# Reworking an antibody Fv against an Anaerovibrio plasmid stabilization protein

Target, a plasmid stabilization system protein from Anaerovibrio: MKYTVIVSPNAKEQLVTKAAELTIVQDEALGQKFIDAFISGKESLENMPERGARRLKYLPPMYRLIPFWLHLWLVYRVNKKEKVVYIDLVLDDRSDYGSLFDT

Starting antibody Fv: VH: QVQLQQWGAGLLKPSETLSLTCAVYGGDSDYYTWSWIRQPPGKGLEWIGEIDVNGDSAYNPSLKSRVTISVDTSKNQFSLKLSSVTAADTAVYYCARVGAMIFGNRKVNWGQGTLVTVSS VL: DVVMTQSPLSLPVTPGEPASISCRSSQSLVGLSGKSSLDWYLQKPGQSPQLLIYLGSKRASGVPDRFSGSGSGTDFTLKISRVEAEDVGVYYCMQILQVPPTFGQGTKVEIK

Structure prediction before any mutation:
Amino acid sequence: MKYTVIVSPNAKEQLVTKAAELTIVQDEALGQKFIDAFISGKESLENMPERGARRLKYLPPMYRLIPFWLHLWLVYRVNKKEKVVYIDLVLDDRSDYGSLFDT
Amino acid sequence: QVQLQQWGAGLLKPSETLSLTCAVYGGDSDYYTWSWIRQPPGKGLEWIGEIDVNGDSAYNPSLKSRVTISVDTSKNQFSLKLSSVTAADTAVYYCARVGAMIFGNRKVNWGQGTLVTVSS
Amino acid sequence: DVVMTQSPLSLPVTPGEPASISCRSSQSLVGLSGKSSLDWYLQKPGQSPQLLIYLGSKRASGVPDRFSGSGSGTDFTLKISRVEAEDVGVYYCMQILQVPPTFGQGTKVEIK
């Protein structure tokens, strides 16, 4: 049974920005590979979305994450009753996000 | 605590393949990426590439056609192969392990370095 | 590639005096987090590089508080408030935002 996967406006903006960056700084082929990796990661959440780790002590407890690109992770939450996954953020594992999630 | 130990042949002829291995001792099972960085004698640092536990890798475009980085998670080892070496590849080669800050892991550890000399 | 330019390249210092090293990138290092993806390393004579500062301004574990980093975007500064003899070596800035990650040329700090 498949989940519907919804990408938030914030996550979409992050993805568009990164794809444009890769295209401009490197080349169009790398930008396209990034987009394809995201699509693959997004589609993978249609099945068994509860597999993503909830290992981040400073994230709200409903958030899970999976890798989709080197250093980059899709951060999402699962509504099991509605069969919906919300991808809310893209995080870079080389950064400290604790202050952003603490009030 | 955590130690990264490197080994491999230190003297090569032109056209040979450089092969180095790095092992992690005393580490934990957290998520890491592993990198290779080189430093020609008396010069600055150049990033070669990196790999994670899933085999996802990135390479310096200047070297990408000649470089392969691989990981053996069962042995906590990762390796560098650089084909078709020339004198320009003479350098000290370092392995490094970098924790994922997203998981609260700020660890960065470097190996001792291995001088690789490519003869003329 | 992102070009990282350090100045000065050589910095003779007197122990107890402050020191300052500049690093400039050819493009913004502000990542998806809104933070700057810039590290500072020290390579002491005969040793491997060791991390001093990450994300432009945060001290790595075990790094004395006489070391501080500041700046964002394209212009970054490493300061040592009071130089000690053990601080000699080559300091590198490194950007990790873009592939390939790139280093500055290095700043050699030595006692006069």

Residues are numbered sequentially along each chain. All structures and binding changes here came from computation, and none was checked by experiment.

In the starting model, the heavy chain lay across the target's L70–H71 loop, the strand residue W73 and nearby R55. Heavy-chain CDR3 and the light chain met a polar target loop running from D93 to D96, and the light chain also reached the helical residues Q14, E21 and Y97.

## 1. Light-chain S33→N, I96→D and Q98→K

Light-chain S33 hydrogen-bonded to target S95 and lay against Y97, I96 held target R94 by packing and a backbone hydrogen bond, and Q98 hydrogen-bonded to target E21. Predicted affinity for this variant went down. It could not be placed reliably on the target, and no single replacement could be blamed.

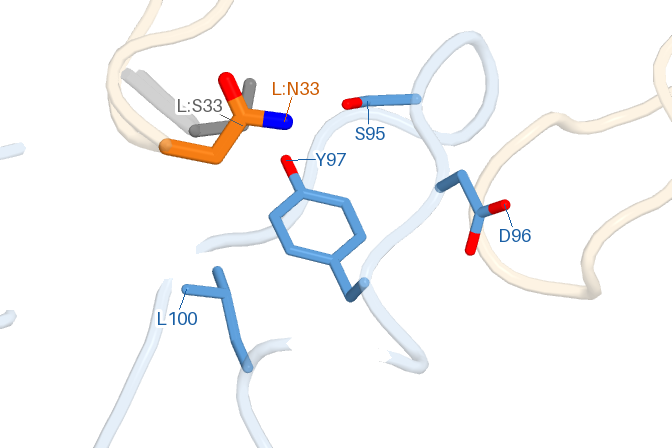
Light-chain S33→N, laid onto the earlier pose near target S95, D96, Y97 and L100, with the old side chain gray, the new one orange and target residues blue. Throughout, dashed lines are the polar contacts of just the one model drawn; the text counts only contacts that most of the models share.

## 2. Heavy-chain D30→E, I102→V and R106→K

Heavy-chain D30 and R106 formed salt bridges with target R55 and D96, while I102 sat against target L56, D93 and Y97. Together the replacements probably impaired binding, according to the model. No dependable pose emerged. Each kept its chemical class, so side-chain length or shape may have mattered.

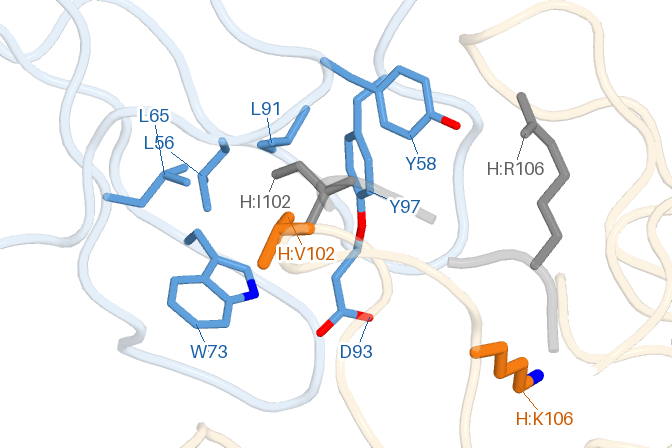
Heavy-chain I102→V and R106→K, with target residues including L56, W73, D93 and Y97.

## 3. Heavy-chain G104→R

This CDR3 glycine had no consistent contact with the target. Computed affinity came back essentially flat. The arginine lay against target Y58 and formed a salt bridge with D96, but that aspartate already had basic partners, and another perhaps added little. The replacement was not kept.

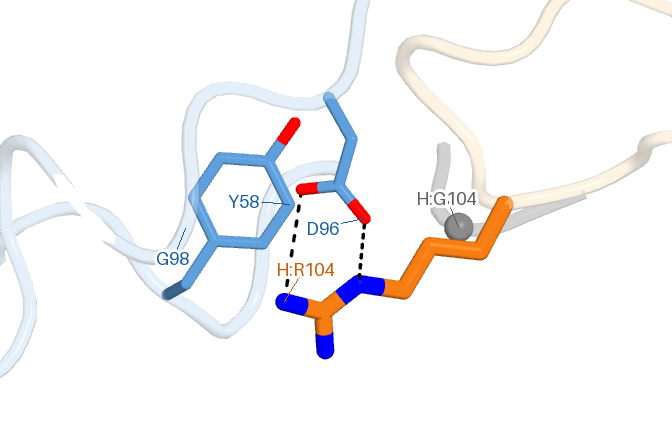
Heavy-chain G104→R beside target Y58, D96 and G98.

## 4. Heavy-chain N54→R

In CDR2, N54 only grazed target P67. Basically, N54→R pushed predicted binding upward. The arginine rested against P67, presumably because its longer side chain could reach the proline ring. This became the best design so far.

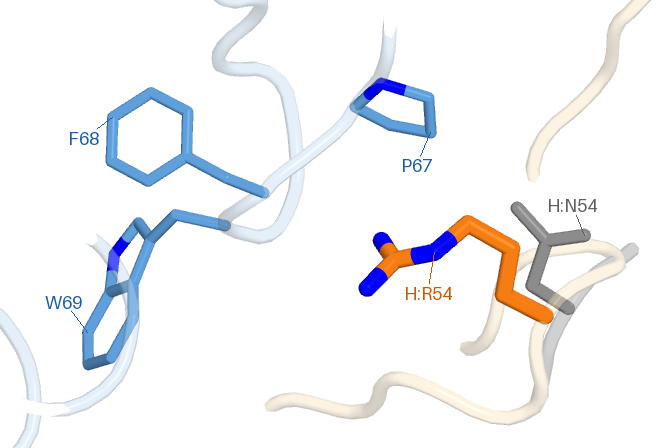
Heavy-chain N54→R near target P67, F68 and W69.

## 5. Light-chain I96→D

The backbone of light-chain I96 hydrogen-bonded to target R94. The variant was predicted to be far less able to bind than the best design so far, and it gave no trustworthy pose. An aspartate might seem a natural partner for R94, but target D92 and D93 are close in sequence, and in this background the extra negative charge may have been unwelcome.

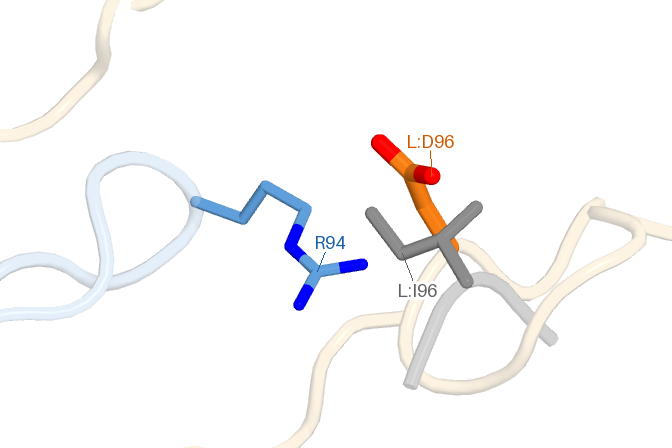
Light-chain I96→D next to target R94.

## 6. Heavy-chain D56→N and A100→S, light-chain S37→R

Heavy-chain D56 touched target L70 and hydrogen-bonded to its backbone, A100 lay against target D93, and light-chain S37 had no regular partner. Predicted affinity went up, and all three replacements were carried forward.

Heavy-chain N56 now hydrogen-bonded to the backbone of target F68 and lay against W69 and L70, while S100 stayed on D93. Light-chain R37 formed a salt bridge with target D92 and a hydrogen bond to S95, despite approaching the like-charged R94. Heavy-chain Y31 gained contacts with target P67 and L70, whereas I102 lost backbone bonds to target D93 and S95. The added charge pairing was a plausible contributor, but no replacement was tested alone.

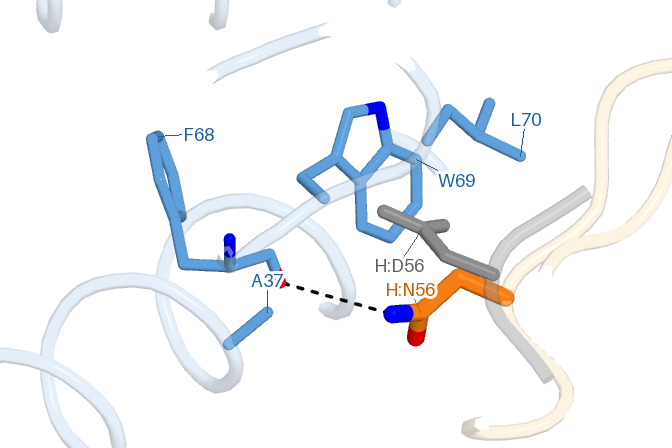
Heavy-chain D56→N, with the old binder laid onto the new pose, near target A37, F68, W69 and L70.

## 7. Heavy-chain R54→N

In the current model, R54 just brushed target P67 and F68. Restoring the asparagine was predicted to impair binding. N54 made no lasting contact, and neighbouring N56 came away from target L70. Arginine had now been favored in two backgrounds, probably for its reach, and it stayed.

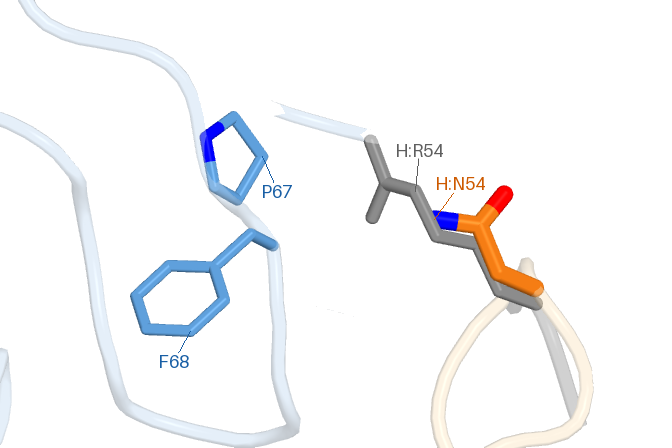
Heavy-chain R54→N near target P67 and F68.

## 8. Light-chain L55→Y

This CDR2 leucine rested on target D96. Computed affinity came back lower. The tyrosine hydrogen-bonded to the backbone of target S95, but light-chain R37 lost its own bond to S95, and heavy-chain Y31 lost hold of target L70. The larger ring may have shifted the fit at a cost the new bond did not repay.

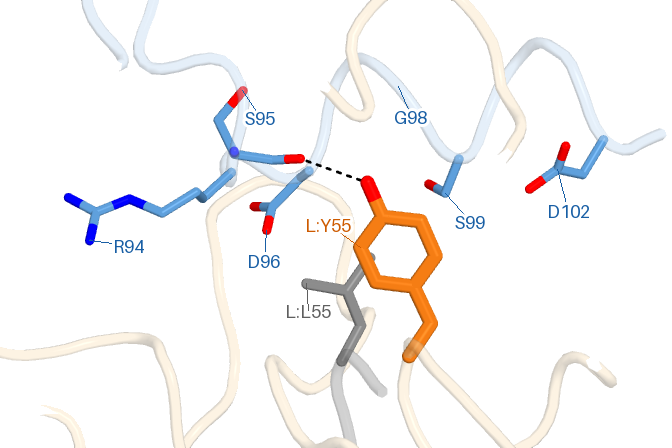
Light-chain L55→Y, with target residues including R94, S95, D96 and S99.

## 9. Heavy-chain Y31→F, T33→N and D52→L

All three original residues touched target L70, with Y31 and D52 hydrogen-bonding to its backbone. Y31 also lay against target P67 and W73, and T33 against H71. The combination pushed predicted binding sharply downward and left no convincing pose. Phenylalanine and leucine side chains cannot hydrogen-bond, so the grip on the L70 backbone may have gone, although the three effects could not be separated.

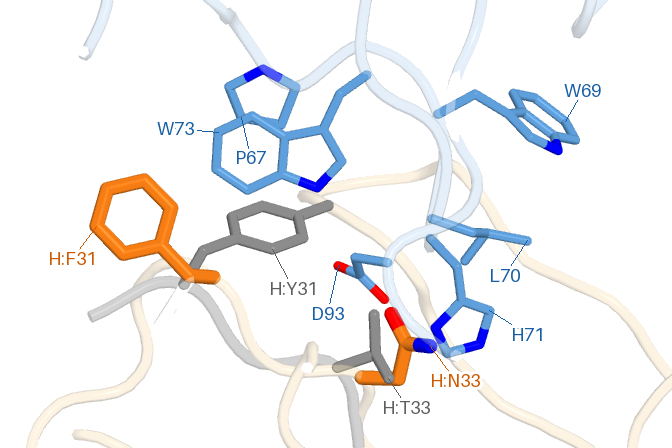
Heavy-chain Y31→F and T33→N, laid onto the earlier pose, with target residues including P67, L70, H71 and W73.

## 10. Light-chain G31→D

This CDR1 glycine made no persistent contact. The variant was expected to be better able to bind the target. The aspartate hydrogen-bonded to target S95, apparently supplying a polar partner where glycine had no side chain to offer. It became the best design so far.

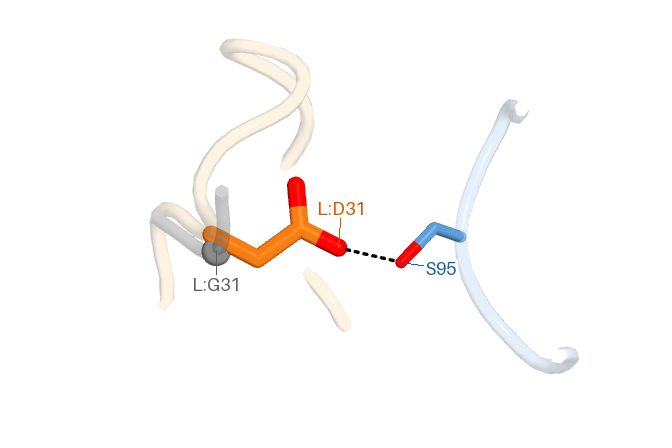
Light-chain G31→D beside target S95.

## 11. Heavy-chain S57→N

S57 only skimmed target L30, W69 and L70. Predicted affinity stayed about the same. The asparagine was equally peripheral, which probably explained the indifference, and serine was retained.

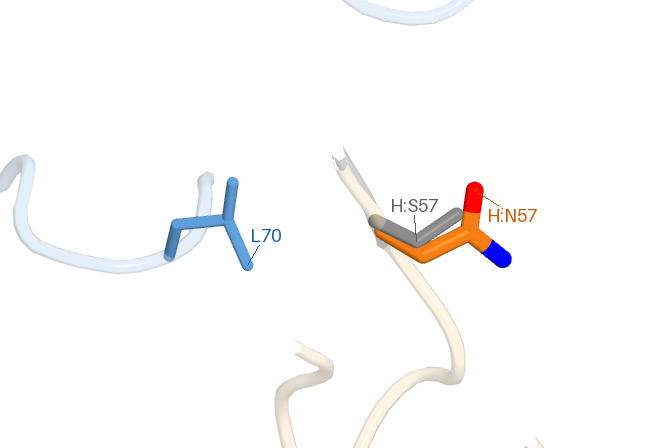
Heavy-chain S57→N near target L70.

## 12. Light-chain I96→D

In the best design so far, I96 lay against target R94 and hydrogen-bonded to it through the backbone. This time the replacement made little difference to predicted binding. The aspartate lost the packing but kept the backbone bond, and it formed no salt bridge. The replacements acquired since variant 5 may have made the interface more tolerant, though the contacts did not show how. Isoleucine stayed.

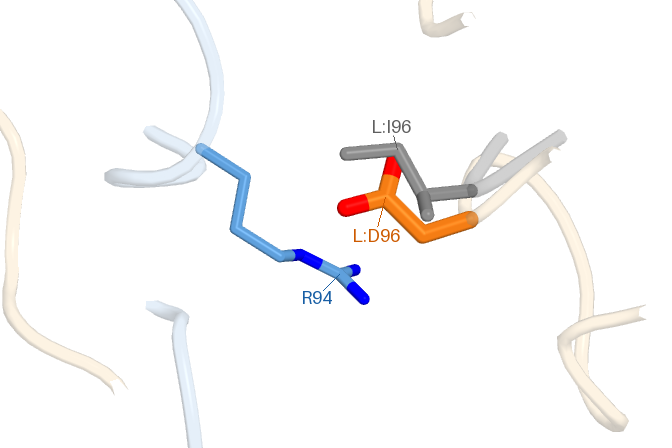
Light-chain I96→D with target R94.

## 13. Heavy-chain F103→R

The F103 ring lay against target R55 and W73. Computed affinity came back roughly level. The arginine gave up that packing and put a positive charge near R55, while light-chain L32 picked up contact with target Q14. These changes did not readily explain the lack of a penalty. Phenylalanine was kept.

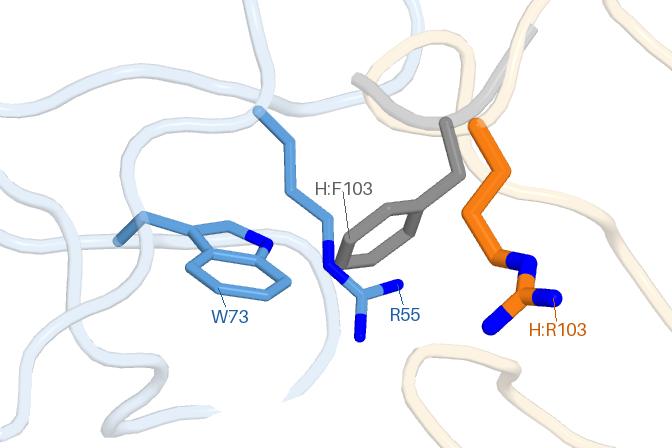
Heavy-chain F103→R near target R55 and W73.

## 14. Heavy-chain T33→F

T33 fitted against both target L70 and H71. Here T33→F pushed predicted binding downward. The phenylalanine retained H71 but lost L70, suggesting that the ring suited this loop less well than the compact threonine.

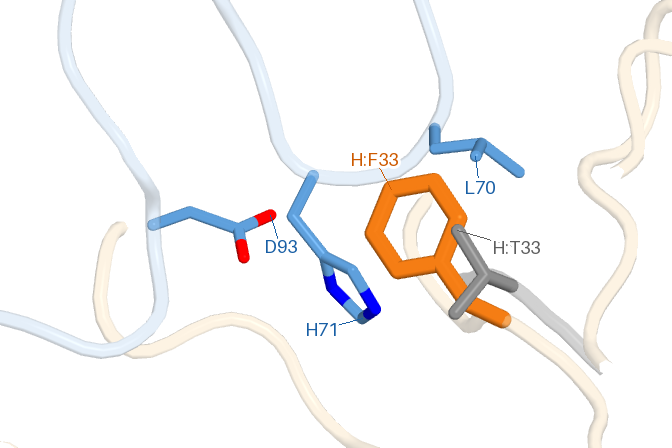
Heavy-chain T33→F near target L70, H71 and D93.

## 15. Heavy-chain S57→T and V98→E, light-chain I96→D

Heavy-chain S57 was at the fringe of the site, V98 lay against target H71, and light-chain I96 held target R94. The variant was expected to be about as able to bind as the best design so far. Heavy-chain T57 remained marginal, while heavy-chain E98 and light-chain D96 both touched R94 without forming salt bridges. Heavy-chain N56 lost its bond to target F68. Small gains and losses may have cancelled, and none of the replacements was kept.

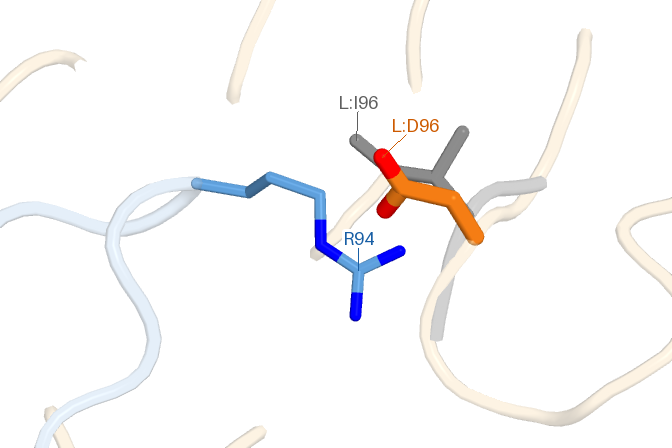
Light-chain I96→D against target R94.

## 16. Heavy-chain Y31→E and E50→R, light-chain L55→M

Heavy-chain Y31 lay against target P67 and W73 and bonded to the L70 backbone, E50 touched L70 and hydrogen-bonded to H71, and light-chain L55 grazed target R94 and D96. Predicted affinity fell steeply, and no reliable pose was found. Losing the aromatic ring and reversing the charge beside H71 were both plausible causes, but neither was isolated.

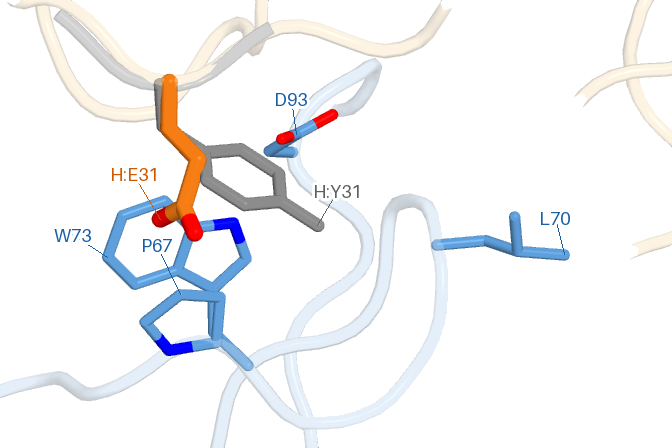
Heavy-chain Y31→E, laid onto the earlier pose, near target P67, L70, W73 and D93.

## The final design and what the target wants

Variant 10 was the best overall, carrying heavy-chain N54→R, D56→N and A100→S with light-chain G31→D and S37→R. It was predicted to bind far better than the starting Fv, and its interface was modelled with confidence.

Final sequence: VH: QVQLQQWGAGLLKPSETLSLTCAVYGGDSDYYTWSWIRQPPGKGLEWIGEIDVRGNSAYNPSLKSRVTISVDTSKNQFSLKLSSVTAADTAVYYCARVGSMIFGNRKVNWGQGTLVTVSS VL: DVVMTQSPLSLPVTPGEPASISCRSSQSLVDLSGKSRLDWYLQKPGQSPQLLIYLGSKRASGVPDRFSGSGSGTDFTLKISRVEAEDVGVYYCMQILQVPPTFGQGTKVEIK

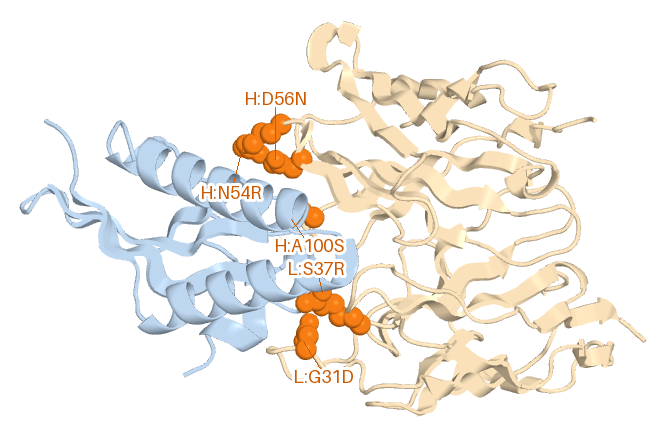
The whole final complex, with the target pale blue, the binder pale orange and side chains that differ from the start as orange spheres.

The predictions favored a hold on two stretches of the target. Along P67–W73, the heavy chain did best with an aromatic, hydrogen-bonding tyrosine at 31, a compact threonine at 33 and a long arginine at 54. Polar heavy-chain E50, D52 and N56 supplied hydrogen bonds to H71 and the target backbone.

Along target D92–Y97, heavy-chain S100, M101 and I102 provided packing and hydrogen bonds. The favored light chain placed basic residues opposite the aspartates, R37 at target D92 and K35 and K58 at target D96, with an acidic D31 to bond to target S95. Of these, only D31 was tested alone.

The predictions argued against aromatic rings at heavy-chain 33 or light-chain 55, asparagine at heavy-chain 54, and changing several partners of the L70–H71 loop at once. Aspartate at light-chain 96 was neutral at best and very costly in an earlier background. Heavy-chain 57, 103 and 104 tolerated the replacements tried but gained nothing, even when an extra salt bridge formed.